# Designing a minibinder against an immunity protein 35 domain

The target is an immunity protein 35 domain-containing protein from Bacteroidota: MITVEQARDIALAELARALPKYDFVLLDDETVTMPYGWIFWYNTRKYLETGDIMASTPGNAPFVVERSDGRIHYLPTGVPFPEALRKVERIIEAR

The starting design is a 91-residue minibinder: MSKIKKEEVKFFVRQILEKMLKRQEKYKGDKGKFDEEFIKAFIEKYFGSSNADEFIEAVLKKVKKEKIKDIDELVDAIVDAFFEYYSESEQ

Backbone model:
């Protein structure tokens, strides 16, 4: 089991590792806590600091960091969020 | 197999709406108010798909008709519309 602080560190490392092209930051005030982990959203630092929609990037897939071991699951895009999350939850439940 | 549960969707929508309203308050100074622009932005961000326009219109129509000003009523309107227009069901 990991803490939310450890999950946040994992999420930050993932942004740096997988998404270095933009200056992405976590949107901490949008993090959703679930029994199985945490859902993290991110966007550009400029968007976070200004609220300027023109600084934001569209289509950013949020991701879950599992509470059990910190495994990362990106949510599929192109479907409503509840459907995307349900798909990830099925994967987690099967483990 | 599990299906999408209404209470889980309600939990997501409420949690996200509250946080999004706080963010809007930070930048605009509005004290937890939601207008048409806010509702459209929320739905497009979290429910965007080929059917988003019909979903948005259904929610806006209900908000206007019922004069919804309370966040809990907005959550119910969005969730009800989601299950009407978007569903993953056991059917």
């Amino acid at each position: 089991m990991i803490t939310v602080e450890q999950a946040r560190d994992i999420a930050l490392a993932e942004l740096a590792r997988a998404l270095p092209k933009y200056d992405f930051v976590l949107l901490d005030d949008e993090t959703v806590t679930m029994p199985y982990g945490w859902i993290f959203w991110y966007n550009t630092r400029k968007y976070l600091e200004t609220g300027d929609i023109m600084a934001s990037t569209p289509g950013n897939a949020p991701f879950v960091v599992e509470r059990s071991d910190g495994r990362i699951h990106y949510l599929p895009t192109g479907v409503p969020f509840p459907e995307a999350l349900r798909k990830v939850e099925r994967i987690i439940e099967a483990r | 197999m599990s299906k999408i549960k209404k209470e889980e969707v309600k939990f997501f929508v409420r949690q996200i709406l509250e946080k999004m309203l706080k963010r809007q308050e930070k930048y605009k100074g509005d004290k937890g108010k939601f207008d048409e622009e806010f509702i459209k932005a929320f739905i497009e961000k979290y429910f965007g798909s080929s059917n988003a326009d019909e979903f948005i219109e259904a929610v806006l129509k209900k908000v206007k008709k019922e004069k919804i000003k309370d966040i809990d009523e907005l959550v119910d309107a969005i969730v009800d519309a989601f299950f009407e227009y978007y569903s993953e069901s056991e059917q």

The site on the target includes the stretch from Asp29 to Tyr36, the strand residues Ile39 and Trp41, and Pro80 with the helix that follows it. All structures and binding effects described here come from computational prediction, not from experiments.

Each step mutates the running best. At first that is the starting design, which cannot be placed reliably on the target.

## Step 1: Lys19 and Glu88

Neither binder residue has known partners. Does aspartate in place of Lys19, with valine in place of Glu88, reduce the predicted hold on the target?

No, the predicted hold is about the same, and both mutations are dropped. The binder's placement stays uncertain, leaving no contacts to interpret.

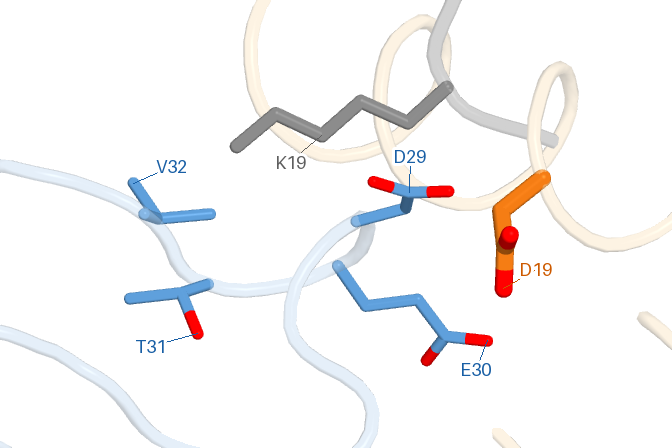
Aspartate (orange) in place of Lys19 (gray), with target Asp29, Glu30, Thr31 and Val32 in blue. Dashes in these pictures mark polar contacts in a single prediction; the text follows the consensus of the predictions, so the two can differ.

## Step 2: Glu8 and Lys19

Again there are no reliable contacts to start from. How would asparagine in place of both Glu8 and Lys19 change the interaction?

It is predicted to strengthen it, and this becomes the running best. Asn8 rests against target Met34 and hydrogen-bonds to target Glu89. Asn19 lies against target Asp29 and Glu30 and hydrogen-bonds to the target backbone at Glu30 and Thr31. Neutral amides plausibly suit these acidic surroundings, though neither mutation is tested alone.

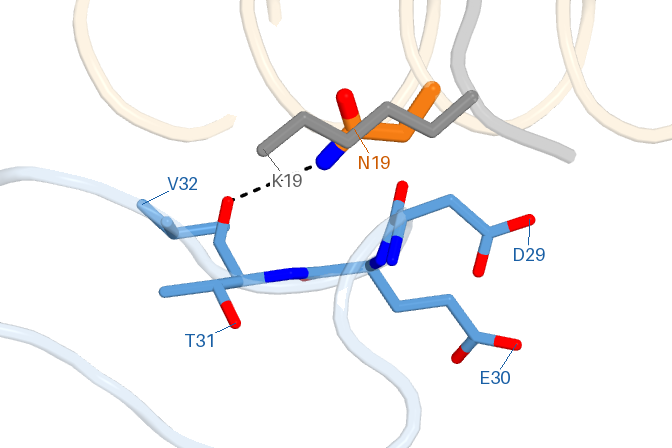
Asparagine in place of Lys19, with target Asp29 through Val32.

## Step 3: Lys45

Binder Lys45 forms a salt bridge with target Glu30. What is the expected effect of arginine in its place?

Essentially no effect on binding is expected, so lysine stays. Arginine makes the same bridge, suggesting that either positive side chain serves.

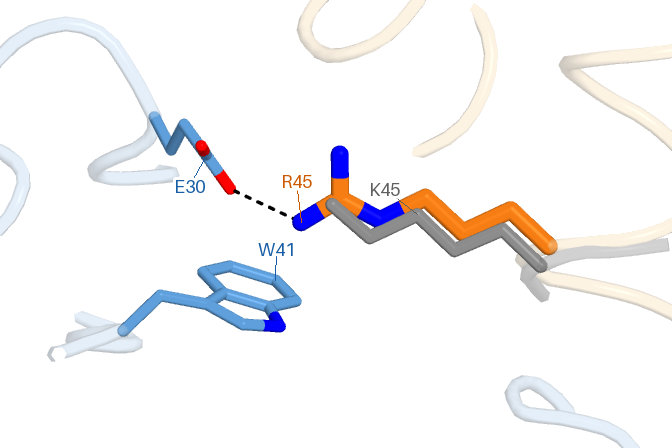
Arginine in place of Lys45, with target Glu30 and Trp41.

## Step 4: Lys5, Asn19 and Phe47

Binder Lys5 pairs with target Glu93 but lies against the like-charged target Arg86. Asn19 bonds to the target backbone, and Phe47 touches target Pro82. Is a variant with alanine in place of Lys5, leucine in place of Asn19 and isoleucine in place of Phe47 going to bind worse?

Yes, worse by prediction, and it is discarded. Ala5 and Ile47 still meet target Arg86 and Pro82, respectively, but Leu19 only grazes the target and the binder shifts. Losing the salt bridge and the amide's hydrogen bonds may both contribute.

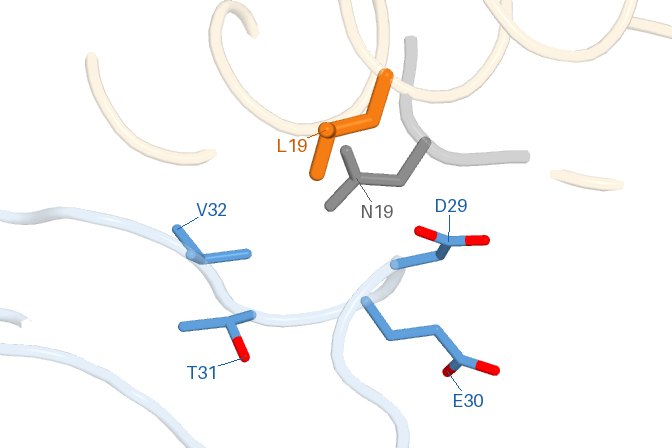
Leucine in place of Asn19, with target Asp29 through Val32.

## Step 5: Tyr46

Binder Tyr46 leans on target Trp41, and its backbone hydrogen-bonds to that of target Phe81. Suppose lysine goes in its place. Would that be an upgrade for binding?

No, a predicted downgrade, so tyrosine stays. Lys46 still touches target Trp41 and bridges to target Glu30, but the backbone bond disappears, as does the bridge from binder Lys45. The binder seems to give up an anchor merely to relocate a charge pair.

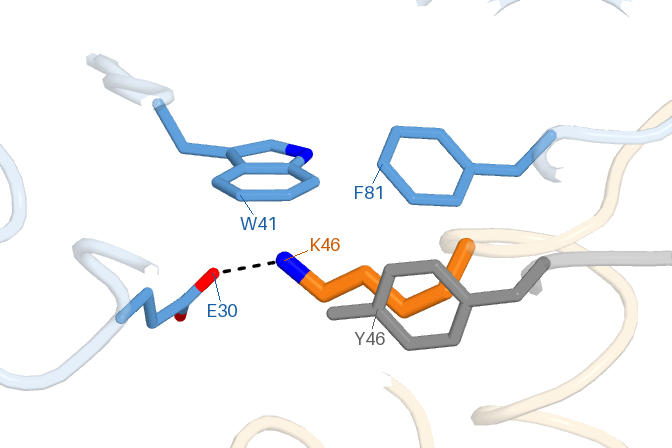
Lysine in place of Tyr46, with target Glu30, Trp41 and Phe81.

## Step 6: Ser2 and Phe12

Binder Ser2 touches target Arg90, and Phe12 nestles against target Phe81, Pro82 and Leu85. With proline in place of Ser2 and leucine in place of Phe12, does the variant bind more tightly than the running best?

No, it is predicted to bind less tightly and is set aside. It has no dependable placement on the target. Leucine may underfill the hydrophobic patch, or proline may disturb the start of the binder's first helix.

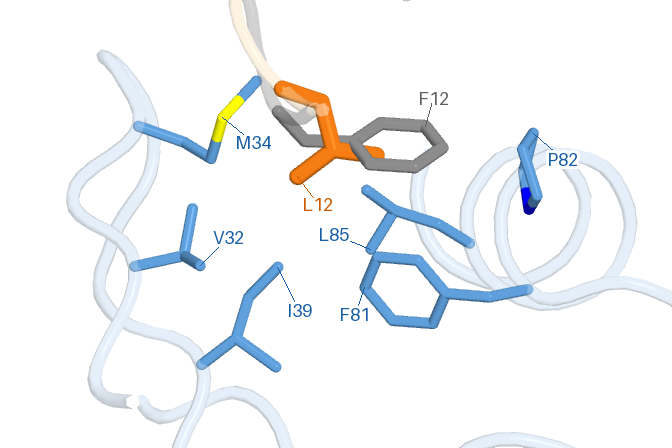
Leucine in place of Phe12, with target Val32, Met34, Ile39, Phe81, Pro82 and Leu85.

## Step 7: Ile4 and Asn8

Binder Ile4 contacts target Pro82, Glu83 and Arg86, while Asn8 engages target Met34 and Glu89. Does valine in place of Ile4, with threonine in place of Asn8, reduce the hold?

Yes, the predicted hold is greatly reduced, and neither mutation is kept. The binder's position again becomes uncertain. Threonine may fail to reach target Glu89, and valine offers less surface, but their effects cannot be separated.

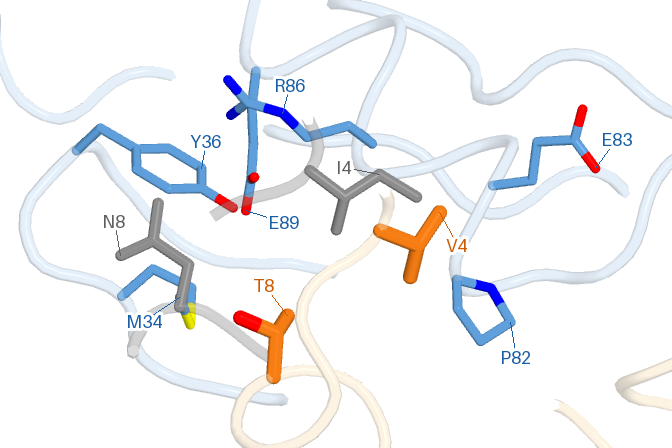
Valine in place of Ile4 and threonine in place of Asn8, with target Met34, Pro82, Glu83, Arg86 and Glu89.

## Step 8: Phe12 and Asn19

Binder Phe12 covers target Phe81, Pro82 and Leu85, and Asn19 bonds to the target backbone. How would glutamate in place of Phe12 and isoleucine in place of Asn19 change the interaction?

They would weaken it, according to the prediction, and are dropped. The binder shifts, with Glu12 only brushing target Phe81 and Pro82. Ile19 touches target Asp29 and Glu30 without hydrogen bonding. A charge facing a hydrophobic patch and a hydrocarbon facing polar backbone are both plausible mismatches.

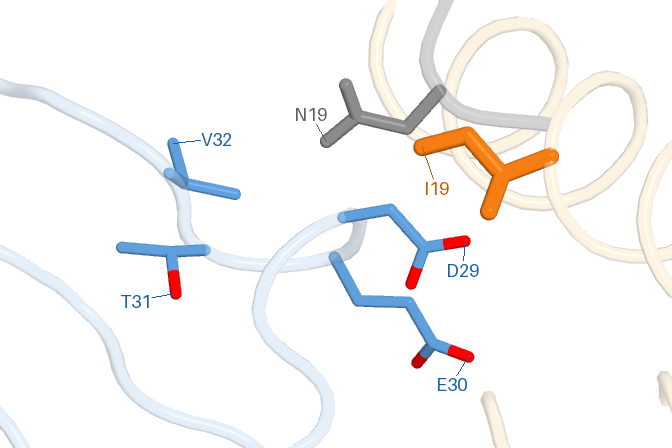
Isoleucine in place of Asn19, with target Asp29 through Val32.

## Step 9: Phe11

Binder Phe11 lies against target Met34 and Pro35. What is the expected effect of asparagine in its place?

It is expected to enhance binding, and it joins the running best. Asn11 keeps contact with target Met34 alone. The contacts do not explain the gain, although a bulky ring appears unnecessary here.

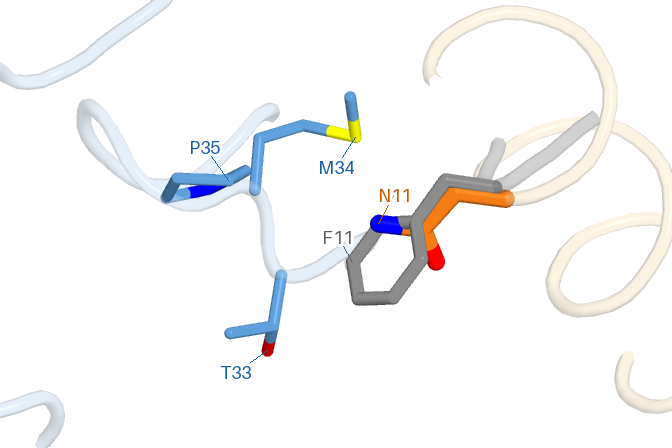
Asparagine in place of Phe11, with target Thr33, Met34 and Pro35.

## Step 10: Gly48

Gly48, in a binder loop, hardly reaches target Pro80. Is a variant with tryptophan in its place going to bind worse?

No, it is predicted to bind about equally, and glycine remains. Trp48 only skims target Val79 and Pro80, so its large ring probably buries little surface.

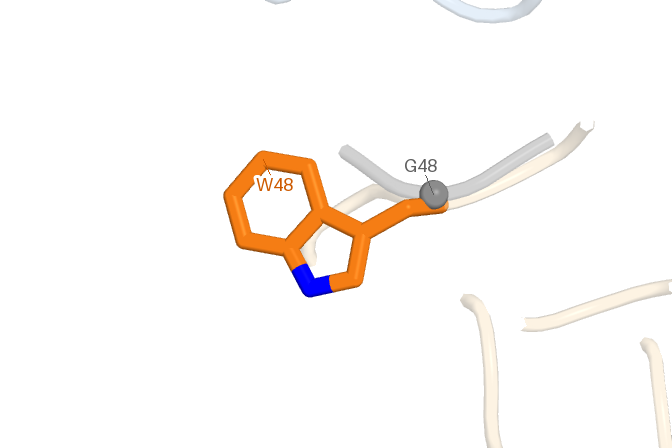
Tryptophan in place of Gly48, with no target residue near enough to show.

## Step 11: Phe82 and Tyr86

Phe82, in the binder's fourth helix, contacts target Pro80 and Pro82. Binder Tyr86, in a loop, touches and hydrogen-bonds to target Glu83. Suppose methionine goes in place of Phe82 and phenylalanine in place of Tyr86. Would that be an upgrade?

No, a large predicted downgrade, and both are rejected. Met82 retains only target Pro82, Phe86 moves to target Pro80, and binder Ile4 loses its contacts with the target helix. The missing ring, the missing hydroxyl or both could be responsible.

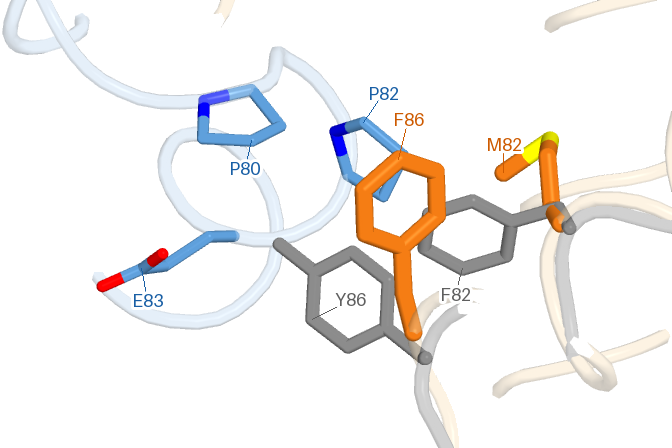
Methionine in place of Phe82 and phenylalanine in place of Tyr86, with target Pro80, Pro82 and Glu83.

## Step 12: Phe47

Phe47, in the binder's second helix, rests on target Pro82. Does a variant with methionine in its place bind more tightly than the running best?

Yes, more tightly in the prediction, and it is carried forward. Met47 keeps the same partner. Binder Phe12 trades target Pro82 for Ile39, and binder Ser2 hydrogen-bonds to target Arg90, though binder Lys45 loses its salt bridge. A flexible side chain may let the neighboring residues settle better.

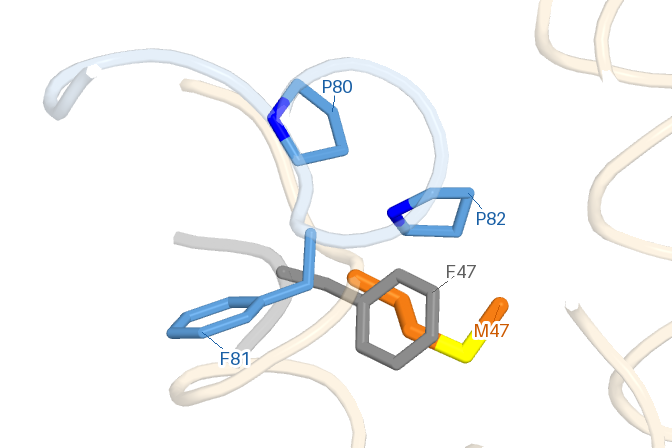
Methionine in place of Phe47, with target Pro80, Phe81 and Pro82.

## Step 13: Met1

Binder Met1 makes no lasting contact with the target. Does serine in its place reduce the hold?

No, the modelled hold is essentially unaffected, and the running best is unchanged. The Ser1 backbone hydrogen-bonds to target Arg86, but binder Phe12 and Ile16 lose contact with target Trp41. Gains and losses may cancel.

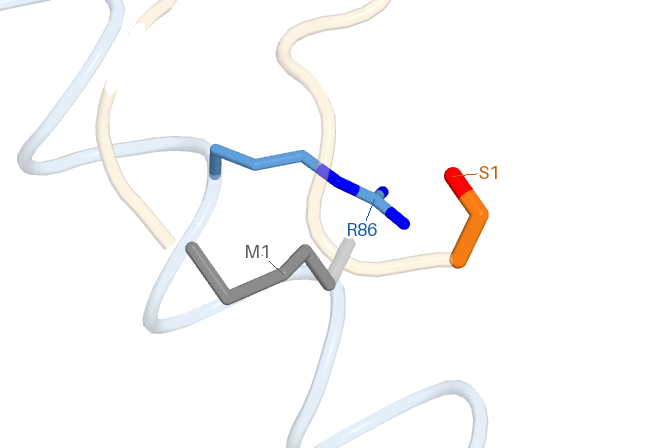
Serine in place of Met1, with target Arg86 and the old binder overlaid on the new pose.

## Step 14: Lys5, Phe82 and Ser89

Binder Lys5 still sits by target Arg86 and Glu93, Phe82 meets target Pro80 and Pro82, and Ser89 has no steady partner. How would phenylalanine in place of Lys5, tryptophan in place of Phe82 and leucine in place of Ser89 change the interaction?

They are predicted to strengthen it, and all are kept. Phe5 lies across target Pro82, Leu85 and Arg86, Trp82 keeps the proline contacts, and the Leu89 backbone hydrogen-bonds to target Arg86. Replacing charge repulsion with hydrophobic contact could help, but no single mutation can be credited.

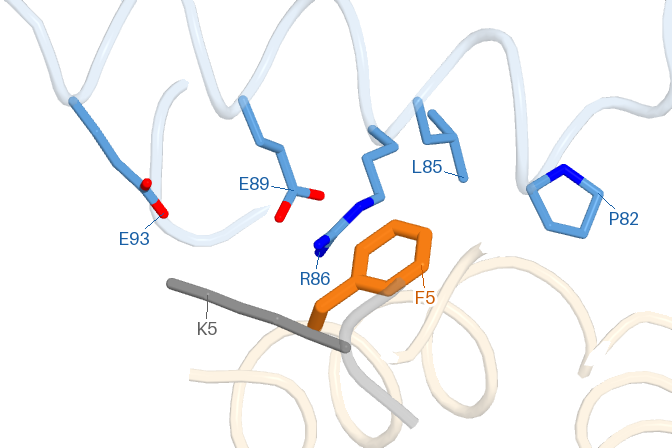
Phenylalanine in place of Lys5, with target Pro82, Leu85, Arg86, Glu89 and Glu93.

## Step 15: Met1 and Asn11

Binder Met1 has no steady partner, and Asn11 now only grazes target Thr33, Met34 and Pro35. What is the expected effect of serine in place of Met1 with glutamate in place of Asn11?

The pair is expected to enhance binding and enters the running best. Ser1 just brushes target Glu93, and Glu11 target Thr33, which leaves the gain unexplained. Serine alone made little difference in step 13, hinting at a role for glutamate, but that was in a different design.

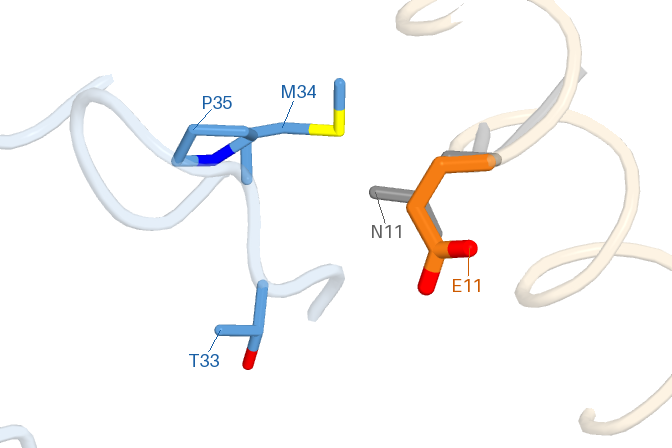
Glutamate in place of Asn11, with target Thr33, Met34 and Pro35.

## Step 16: Ile4

By now binder Ile4 has no consistent target contact. Is a variant with glutamate in its place going to bind worse?

No, about equally by prediction, and isoleucine stays. Glu4 comes near the like-charged target Glu93, apparently at little cost, perhaps because the position is now peripheral.

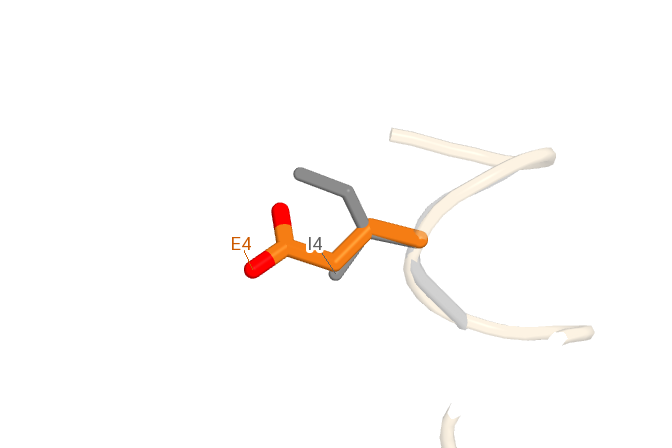
Glutamate in place of Ile4, with no target residue near enough to show.

## Step 17: Lys67

Lys67 sits in a binder loop with no steady target partner. Suppose glycine goes in its place. Would that be an upgrade?

No, the prediction is more of a wash, and lysine is retained. Glycine finds no partner either, so this position probably lies outside the interface.

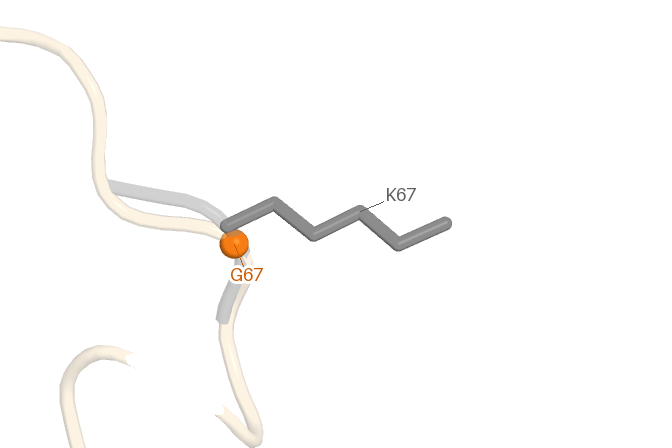
Glycine in place of Lys67, with no target residue close enough to draw.

## Step 18: Val9

Val9, in the binder's first helix, touches target Pro82. Does a variant with leucine in its place bind more tightly than the running best?

No, it is modelled as binding about as tightly, so valine stays. Leu9 meets the same proline, and its extra carbon seems to add nothing useful.

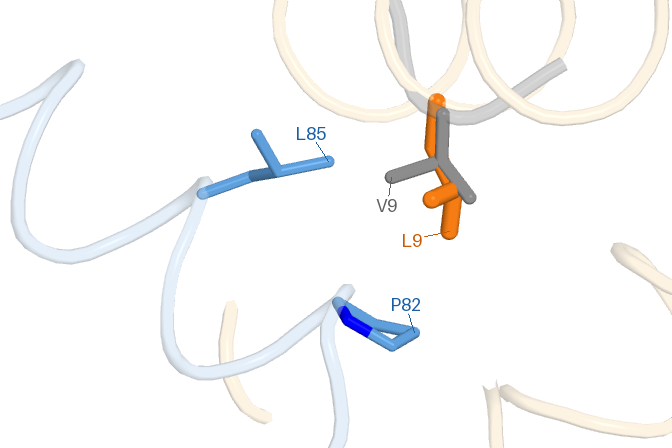
Leucine in place of Val9, with target Pro82 and Leu85.

## Step 19: Lys3, Gly48 and Glu54

Binder Lys3 and Glu54 lack stable target contacts, and Gly48 skims target Pro80. Do glutamate in place of Lys3, proline in place of Gly48 and lysine in place of Glu54 reduce the hold?

No, the predicted hold is much the same, and none is adopted. Pro48 likewise only skims target Pro80, and the reversed charges are probably too remote to matter.

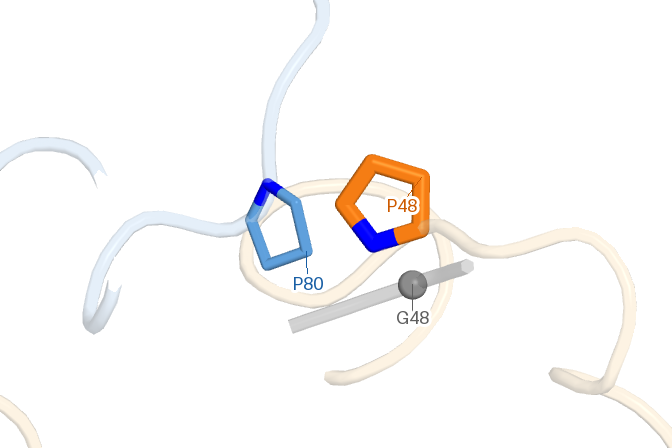
Proline in place of Gly48, with target Pro80.

## The best design

The design from step 15 is the best overall, with far better predicted binding than the start and a confidently modelled interface. It carries Ser1, Phe5, Asn8, Glu11, Asn19, Met47, Trp82 and Leu89.

Its sequence is: SSKIFKENVKEFVRQILENMLKRQEKYKGDKGKFDEEFIKAFIEKYMGSSNADEFIEAVLKKVKKEKIKDIDELVDAIVDAWFEYYSELEQ

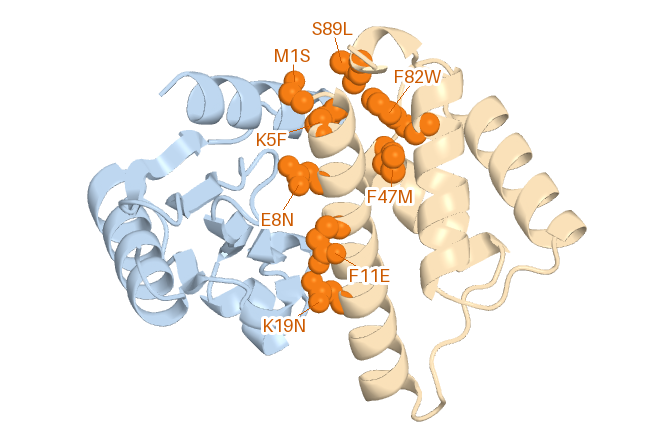
The final complex, with the target pale blue, the binder pale orange and side chains that differ from the start as orange spheres.

## What this target wants from a binder

The predictions favor a hydrophobic center carried by the binder's first helix. Aromatic Phe12 meets target Val32, Met34, Ile39, Trp41, Phe81 and Leu85, while Ile16 adds contact with target Val32 and Trp41. Around target Pro82, the favored binder has aromatics at positions 5 and 82, valine or leucine at 9 and methionine at 47.

They also favor neutral hydrogen-bonding groups around that center. In the final model, binder Asn8 bonds to target Glu89, while Gln15 and Asn19 reach the target backbone at Thr33 and Asp29, respectively. Binder Tyr46 lies against target Phe81 and pairs with it backbone to backbone. Position 11 fares better with a polar side chain than with phenylalanine.

The predictions disfavor lysine at binder position 46. They also disfavor variants that remove the ring at 12 or 82, the amide at 8 or 19, or the hydroxyl of Tyr86, though each of those losses comes with other mutations. The changes tried at binder positions 3, 48, 54 and 67, on or beyond the rim of the interface, leave predicted binding about where it was.